Side-chain swaps in a minibinder against a CsgD family regulator

The target was a DNA-binding CsgD family transcriptional regulator from Halosaccharopolyspora lacisalsi, possibly a single domain of it. Its site was a largely hydrophobic surface formed by a helix, neighboring strands and loops, with polar and charged residues around the rim.

Target sequence: MMRAAPIRSPSGSHHVTELTGLASIRRQLEQLAYRVQREVLAFGPGGLQQRESIAASKTLNHHVLSRGVQIRSVYLDSARRDKATSAHLRWLCARGAEVRTVPMLPMRMIVFDREHVMLPSDSGRVPGKAVLLSGSGVATAITELFHHFWRDAALFTVEKDTGDQGCEPEFPNEWKALLRLLREGCTDEQAGRRLGVSTRTVGRITAEMMARLGARSRFEAGVLATLKGWVDQ

Starting binder, 75 residues: MSVEERLDEIERRMEEALREAKNLEEVKEVIEEVAEELDELFEDAGRGIDLRLLMRVADILQELIERLFEEKEKE

Structure prediction before any mutation:
């Protein structure tokens, strides 16, 4: 049984700061980047990032890396297929950052020194909304989440990633990831965000899966996919 | 009590507290309380929390963030 009432932390209480506006978010990231001493851990965006966001990221990452601070970032597999994003990943790797990719991510986030967590709004409604959480509790949870993805993520290196890597699509990984997300109750929009693809692309993949399964409805497709072992337990 | 049952309780209490929160500061207090409960969960459970449960934590945080910005829009 969880406690009937919360217990206040006597030291290092959790602190919540809402940030509205890209300038406000960038200013906060600059402050954190200038103060970070040990590491930056990140779940990065998919392949749909705008060039201005990439440029701002280069300035901050250059500062962090030039100070000898470790950067570990997990991006979506789709980032390998986006020209601007993959060029940015190569830039990061050339300067000593460690980059890996996965088929899906649960959220975007940045953790500084296992102490400060920047979480952008996941809705995709209005860009320029984020929350900074400071304190050990959430930072621990998000750091554990990071390492879980990091452990099995595919390495990205300059020598191996020329932009024509066959990361997409290995049928079992992308379709399995989508099926898992749909089984967990994600809408097509939510699944698209976690896979780094549009909602329309989720619909196209679903239709392709239905055709391959011989299914006449999404419910039938889910049953058939489960029976064929396409949905991991 | 399993980790999943503890997450169920955290989520239930969060939903109750969010229904009763009347302003931005109270929503921030809910977030701080959930963060403390998550800290205790990870201290008690150690490193044995599987990915499915960690994904639930991510969902909880996103719900809190969305509610925070919903409340900010009212002010």

The binder's third helix lay along the site, from target H148 and F149 at one end to E18 and K129 at the other, with its second helix alongside. All structures and binding outcomes here were computational estimates, and none was measured. Each candidate was made from the template, the best design so far, which at first was the starting binder.

The first candidate combined L54F and A58M, and the predicted effect was negative. Both positions lay in the third helix. F54 kept the leucine's contacts with target L145 and H148, while M58 stayed against M107 but exchanged P106 for L145. Binder L61 also lost target I142. Crowding was a possible cause, though neither swap could be blamed individually.

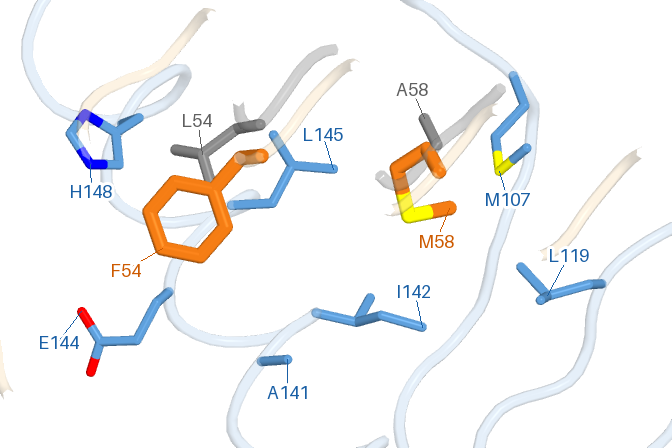
L54F and A58M near target M107, L145 and H148, with old side chains in gray, new ones in orange and target residues in blue. Throughout, dashed lines are the polar contacts of just the one model drawn; the text counts only contacts that most of the models share.

L61K was computed to be strongly unfavorable. The leucine, midway along the third helix, had nestled among target L119, V138 and I142. The lysine met M107 and L119 instead, and the binder shifted its pose. This greasy patch probably offered little to compensate a charge for leaving water.

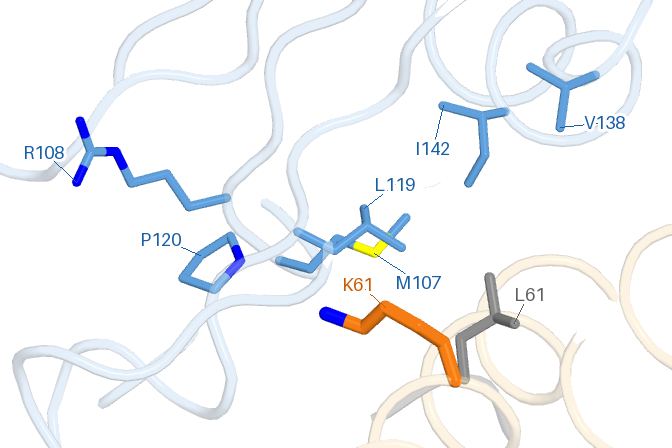
L61K among target M107, L119, V138 and I142.

L54F on its own was predicted to be tolerated, leaving the template unchanged. The ring kept target L145 and H148 and added E144, while binder L61 again lost target I142. The earlier penalty therefore seemed to come from A58M, or from enlarging both side chains together.

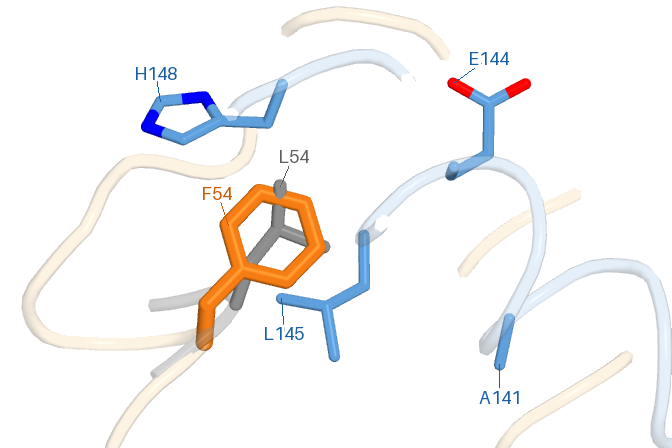
L54F beside target E144, L145 and H148.

For D39L, in the second helix, the predicted effect was negative. The aspartate had rested against target G137, whereas the leucine lay on T140 and A141. The pose shifted, and binder A35 lost target H14. A branched hydrophobic group may have fitted here only by displacing the helix.

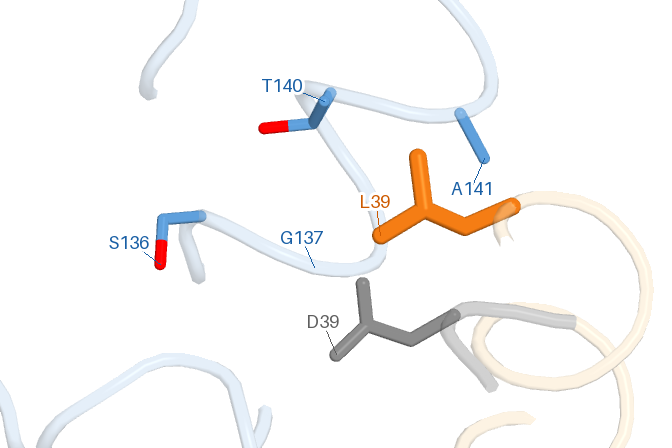
D39L near target G137, T140 and A141.

The swap L68A was computed to be neutral and was not kept. This third-helix leucine had touched target V131, and alanine found no steady partner. Binder K28 lost its salt bridge to target E18, while binder D39 gained a hydrogen bond to the backbone of target S136. The leucine's contact appeared dispensable.

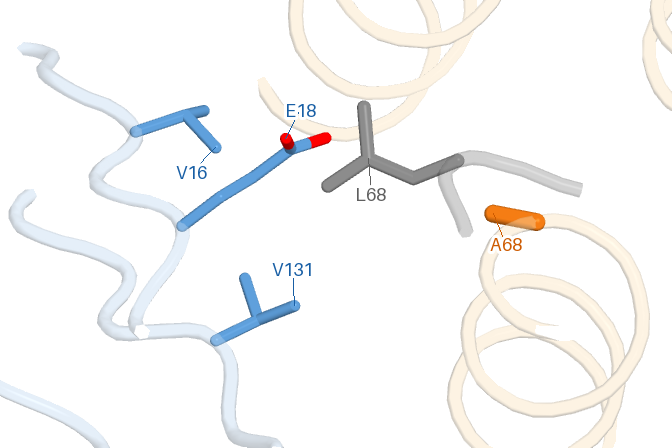
L68A near target V16, E18 and V131.

D39Q was predicted to be tolerated, with no gain to carry forward. Glutamine preserved the contact with target G137, hydrogen-bonded to its backbone and reached T140. Set beside D39L, this suggested that polarity near the start of the target helix mattered more than negative charge.

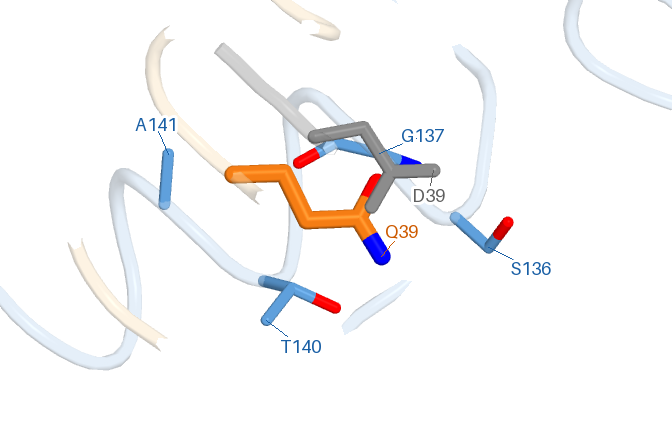
D39Q near target G137, T140 and A141.

A candidate carrying R13I and E66P had a neutral predicted effect, so the template stood. Position 13, in the first helix, had no steady target contact in either form. Position 66 went from grazing target S123 to grazing S121. Proline usually strains a helix, and the contacts did not clearly explain why the third helix accepted it.

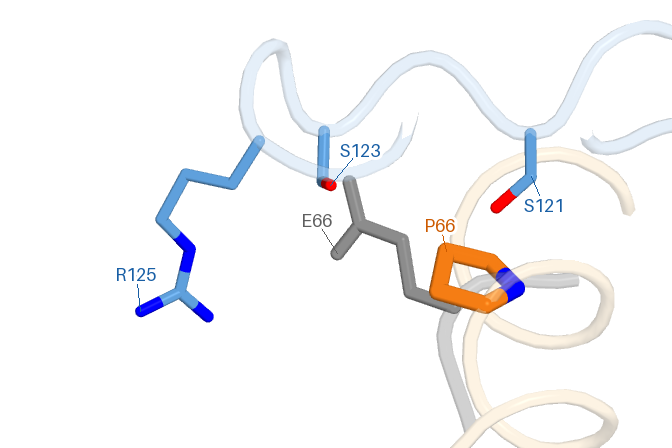
E66P near target S121, S123 and R125.

Together, R13E and L61A were predicted to be damaging. Position 13 again had no steady partner, but A61 gave up target L119, V138 and I142 and only brushed M107. Lost hydrophobic packing was the likelier cause, although the swaps were not tested separately.

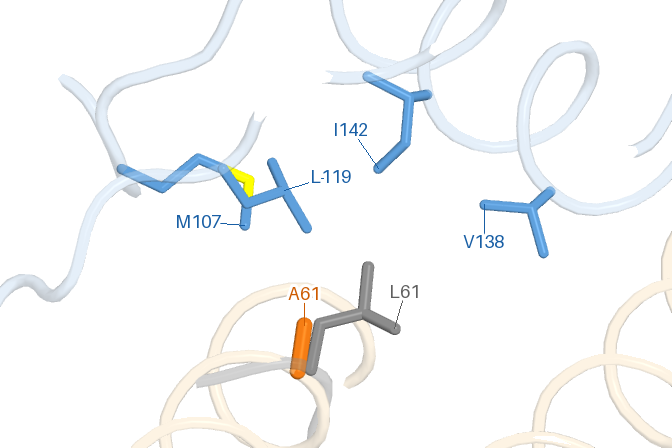
L61A among target M107, L119, V138 and I142.

L51S made little predicted difference and was set aside. Early in the third helix, the leucine had leaned on target H148 and F149, and serine retained only H148. Covering both rings seemed unnecessary at this end of the interface.

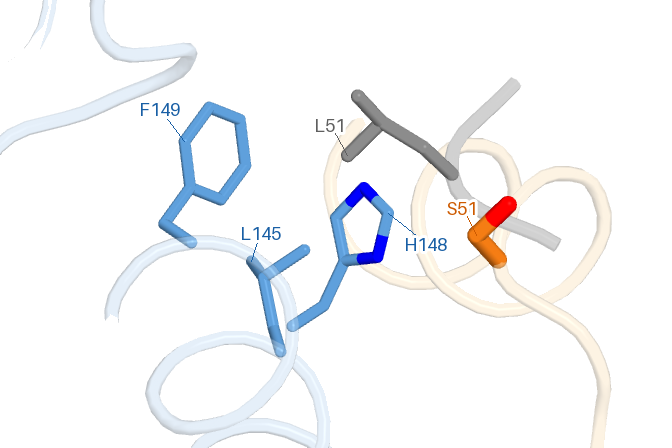
L51S beside target L145, H148 and F149.

With F69Y, the computed effect was neutral, and the template kept its phenylalanine. That ring, late in the third helix, contacted target E18, K129, A130 and V131. Tyrosine stayed against K129 and A130 and hydrogen-bonded to the backbones of L19 and A130. The new bonds may only have repaid the lost packing and the cost of taking a hydroxyl out of water.

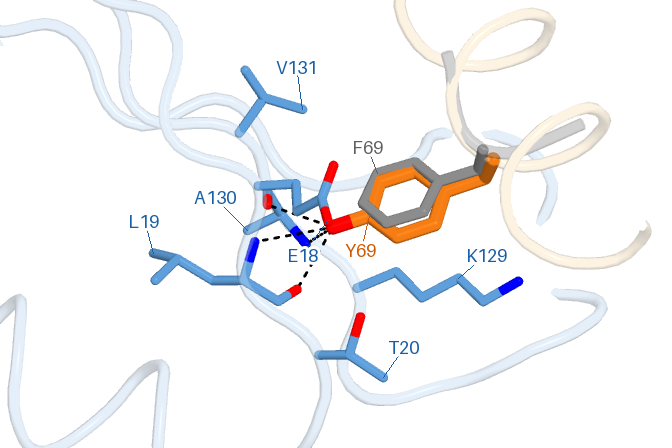
F69Y near target E18, L19, K129, A130 and V131.

The pairing of K28A with L54F was predicted to be severely damaging. In the second helix, A28 still touched target V16 but could not form the salt bridge to E18. F54 kept target L145 and H148, while the binder's A35 and L61 lost target H14 and I142, respectively. Since L54F alone was tolerated, K28A or the combination was implicated. The missing salt bridge was an incomplete explanation, because the L68A candidate had lost it without penalty.

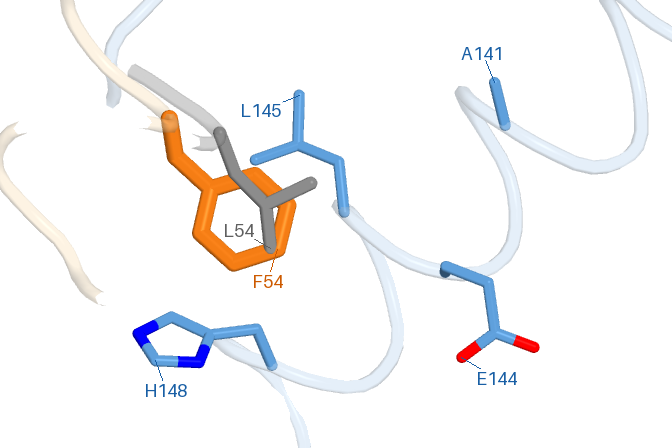
L54F near target A141, E144, L145 and H148.

F69K had a large negative predicted effect. Lysine left the ring's seat on target E18, K129, A130 and V131 and touched V126 instead, and binder K72 lost its salt bridge to target E18. Given that tyrosine was accepted, this strand surface probably suited a broad aromatic group better than a flexible charged chain.

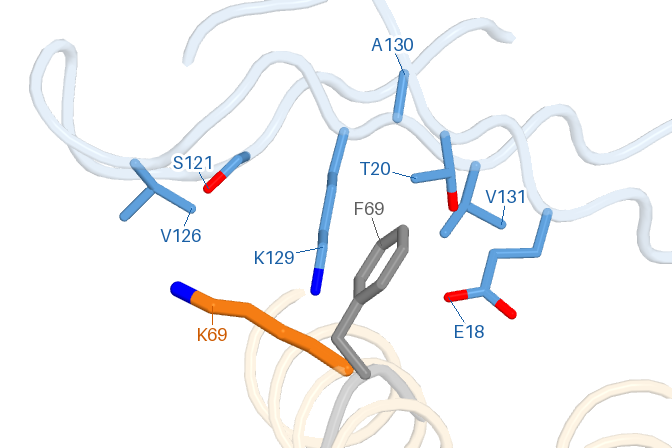
F69K near target E18, V126, K129 and V131.

The candidate with L61R and Q62Y was computed to be highly unfavorable. In the template, L61 lay on target L119, V138 and I142, and Q62 on target M107 and D122. The altered binder could not be placed reliably, so its contacts were unknown. A charge at position 61 was a plausible cause, as with L61K, but the tyrosine could have contributed.

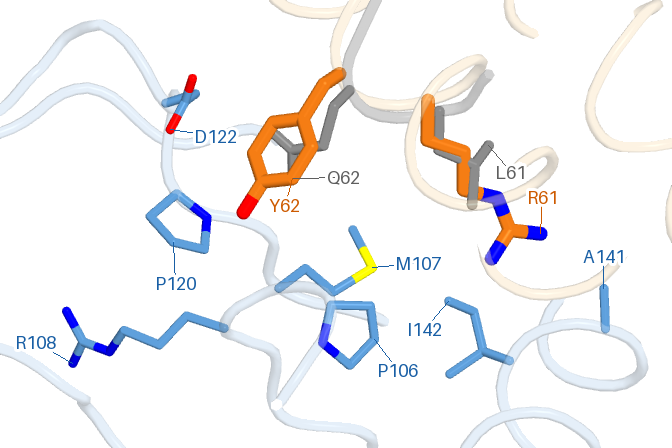
L61R and Q62Y with target P106, M107, D122 and I142.

L51F and D59N were predicted to be tolerated as a pair, and neither was retained. Phenylalanine met target H148 and F149 just as leucine had. In the same helix, N59 reduced a salt bridge with target R194 to a glancing contact. Either that charge pair contributed little or the two swaps offset each other.

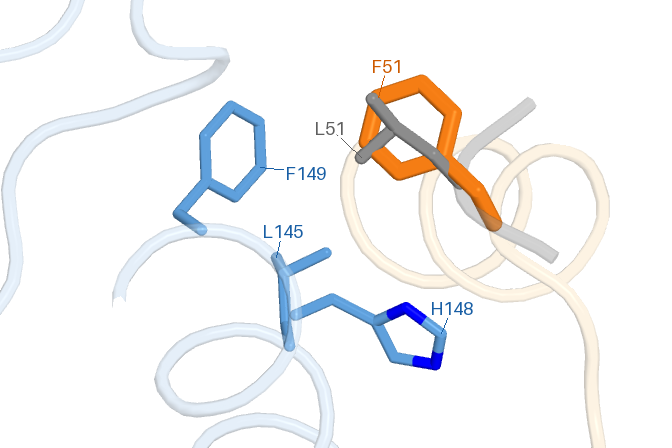
L51F beside target L145, H148 and F149.

For E40T, the predicted effect was neutral, and the template stayed as it was. The second-helix glutamate had formed a salt bridge with target R3, whereas threonine had no steady partner. Charge pairs often add little where water competes for both groups, which may have applied here.

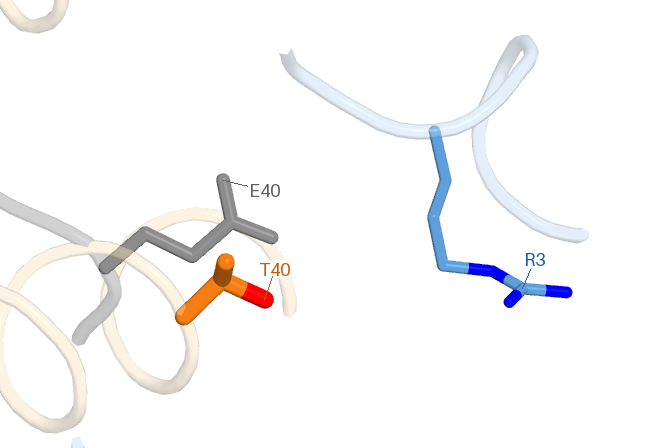
E40T with target R3.

L68F was computed to be favorable, and this candidate became the template. Where leucine had touched target V131, the ring lay against E18. Elsewhere, binder D39 gained a hydrogen bond to the backbone of target V138, and binder F42 and L54 reached target G137 and A141, respectively. Some contacts disappeared, including the salt bridge from binder K28 to target E18. Since alanine and leucine had fared alike, the larger ring probably helped by covering surface they did not, or by subtly reseating the binder.

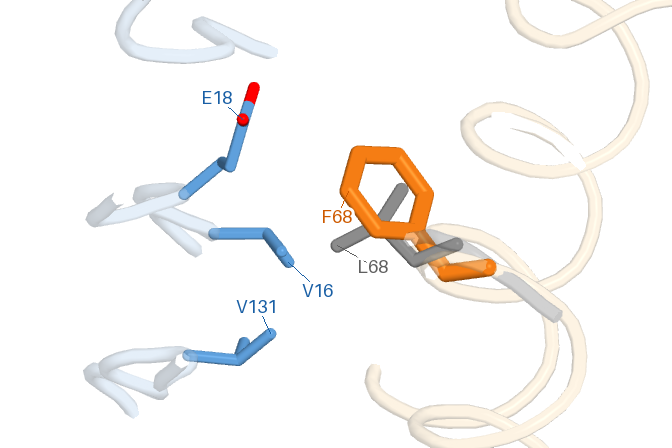
L68F near target V16, E18 and V131.

Added to that template, F42M and I65V were predicted to be advantageous, and both were carried forward with L68F. In the second helix, flexible M42 kept target G137 and A141 and added T140. In the third, the smaller V65 held the same target residues as isoleucine: L119, S121 and V131. Binder L61 picked up target V138, and binder E66 picked up S121, although binder D39 lost its bond to target V138. Slimmer side chains may have let the helices settle better, but neither swap was tested alone.

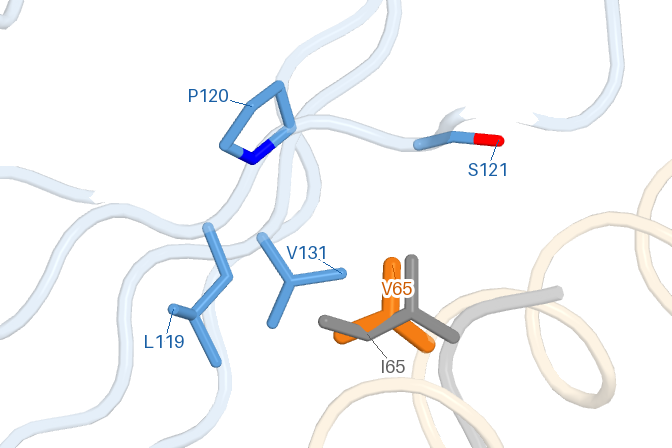
I65V beside target L119, S121 and V131.

E32L with L51G was computed to be unfavorable against this template. In the second helix, E32 had only skimmed target H14 and V16, whereas leucine settled against H14, H15 and V16. G51 lost target F149 and scarcely reached H148, and binder M55 and E66 lost their respective contacts with target L145 and S123. Serine had been tolerated at position 51 in the earlier template, so glycine may have removed too much or loosened the helix. A cost from E32L could not be excluded.

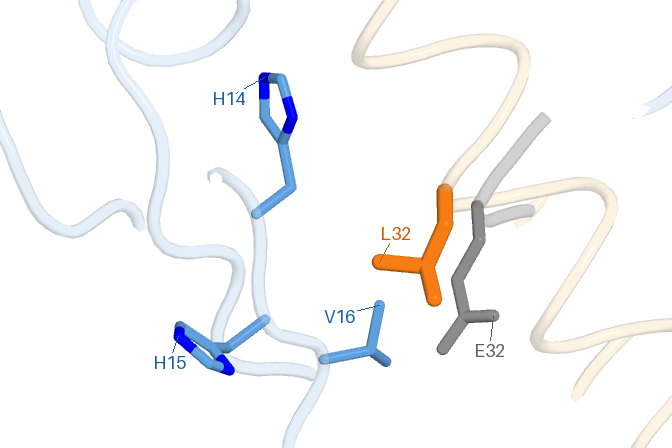
E32L beside target H14, H15 and V16.

The best design overall carried F42M, I65V and L68F. It was predicted to bind better than the starting binder, and its interface was modelled with confidence.

Final sequence: MSVEERLDEIERRMEEALREAKNLEEVKEVIEEVAEELDELMEDAGRGIDLRLLMRVADILQELVERFFEEKEKE

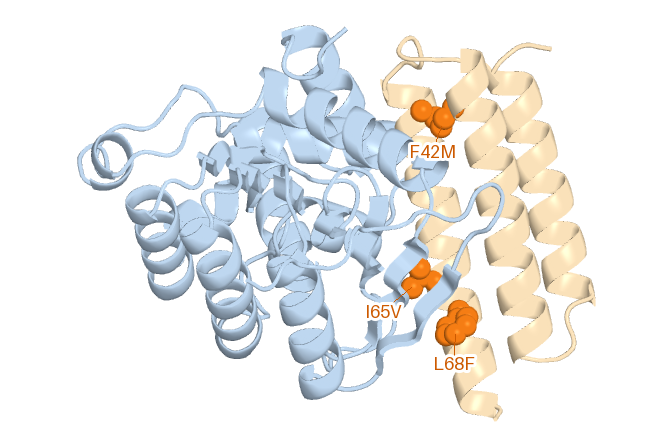
The final complex, with the target in pale blue, the binder in pale orange and the side chains changed by F42M, I65V and L68F as orange spheres.

The predictions favored a binder anchored by its third helix, with leucine at position 61 against target L119, V138 and I142, and an aromatic ring at 69 beside target K129 and A130. They preferred phenylalanine at 68, against target E18, and the pair of methionine at 42 on the target helix and valine at 65 on the target strands. Binder position 39 fared better with a polar side chain than with leucine. Positions 51 and 54 allowed some variety, and the salt bridges from binder E40 and D59 appeared expendable.

The clearest things to avoid, by these predictions, were positive charges at binder positions 61 and 69. Alanine at 28 or 61, methionine at 58, tyrosine at 62, leucine at 32 and glycine at 51 also warranted caution, though each was seen only alongside another swap.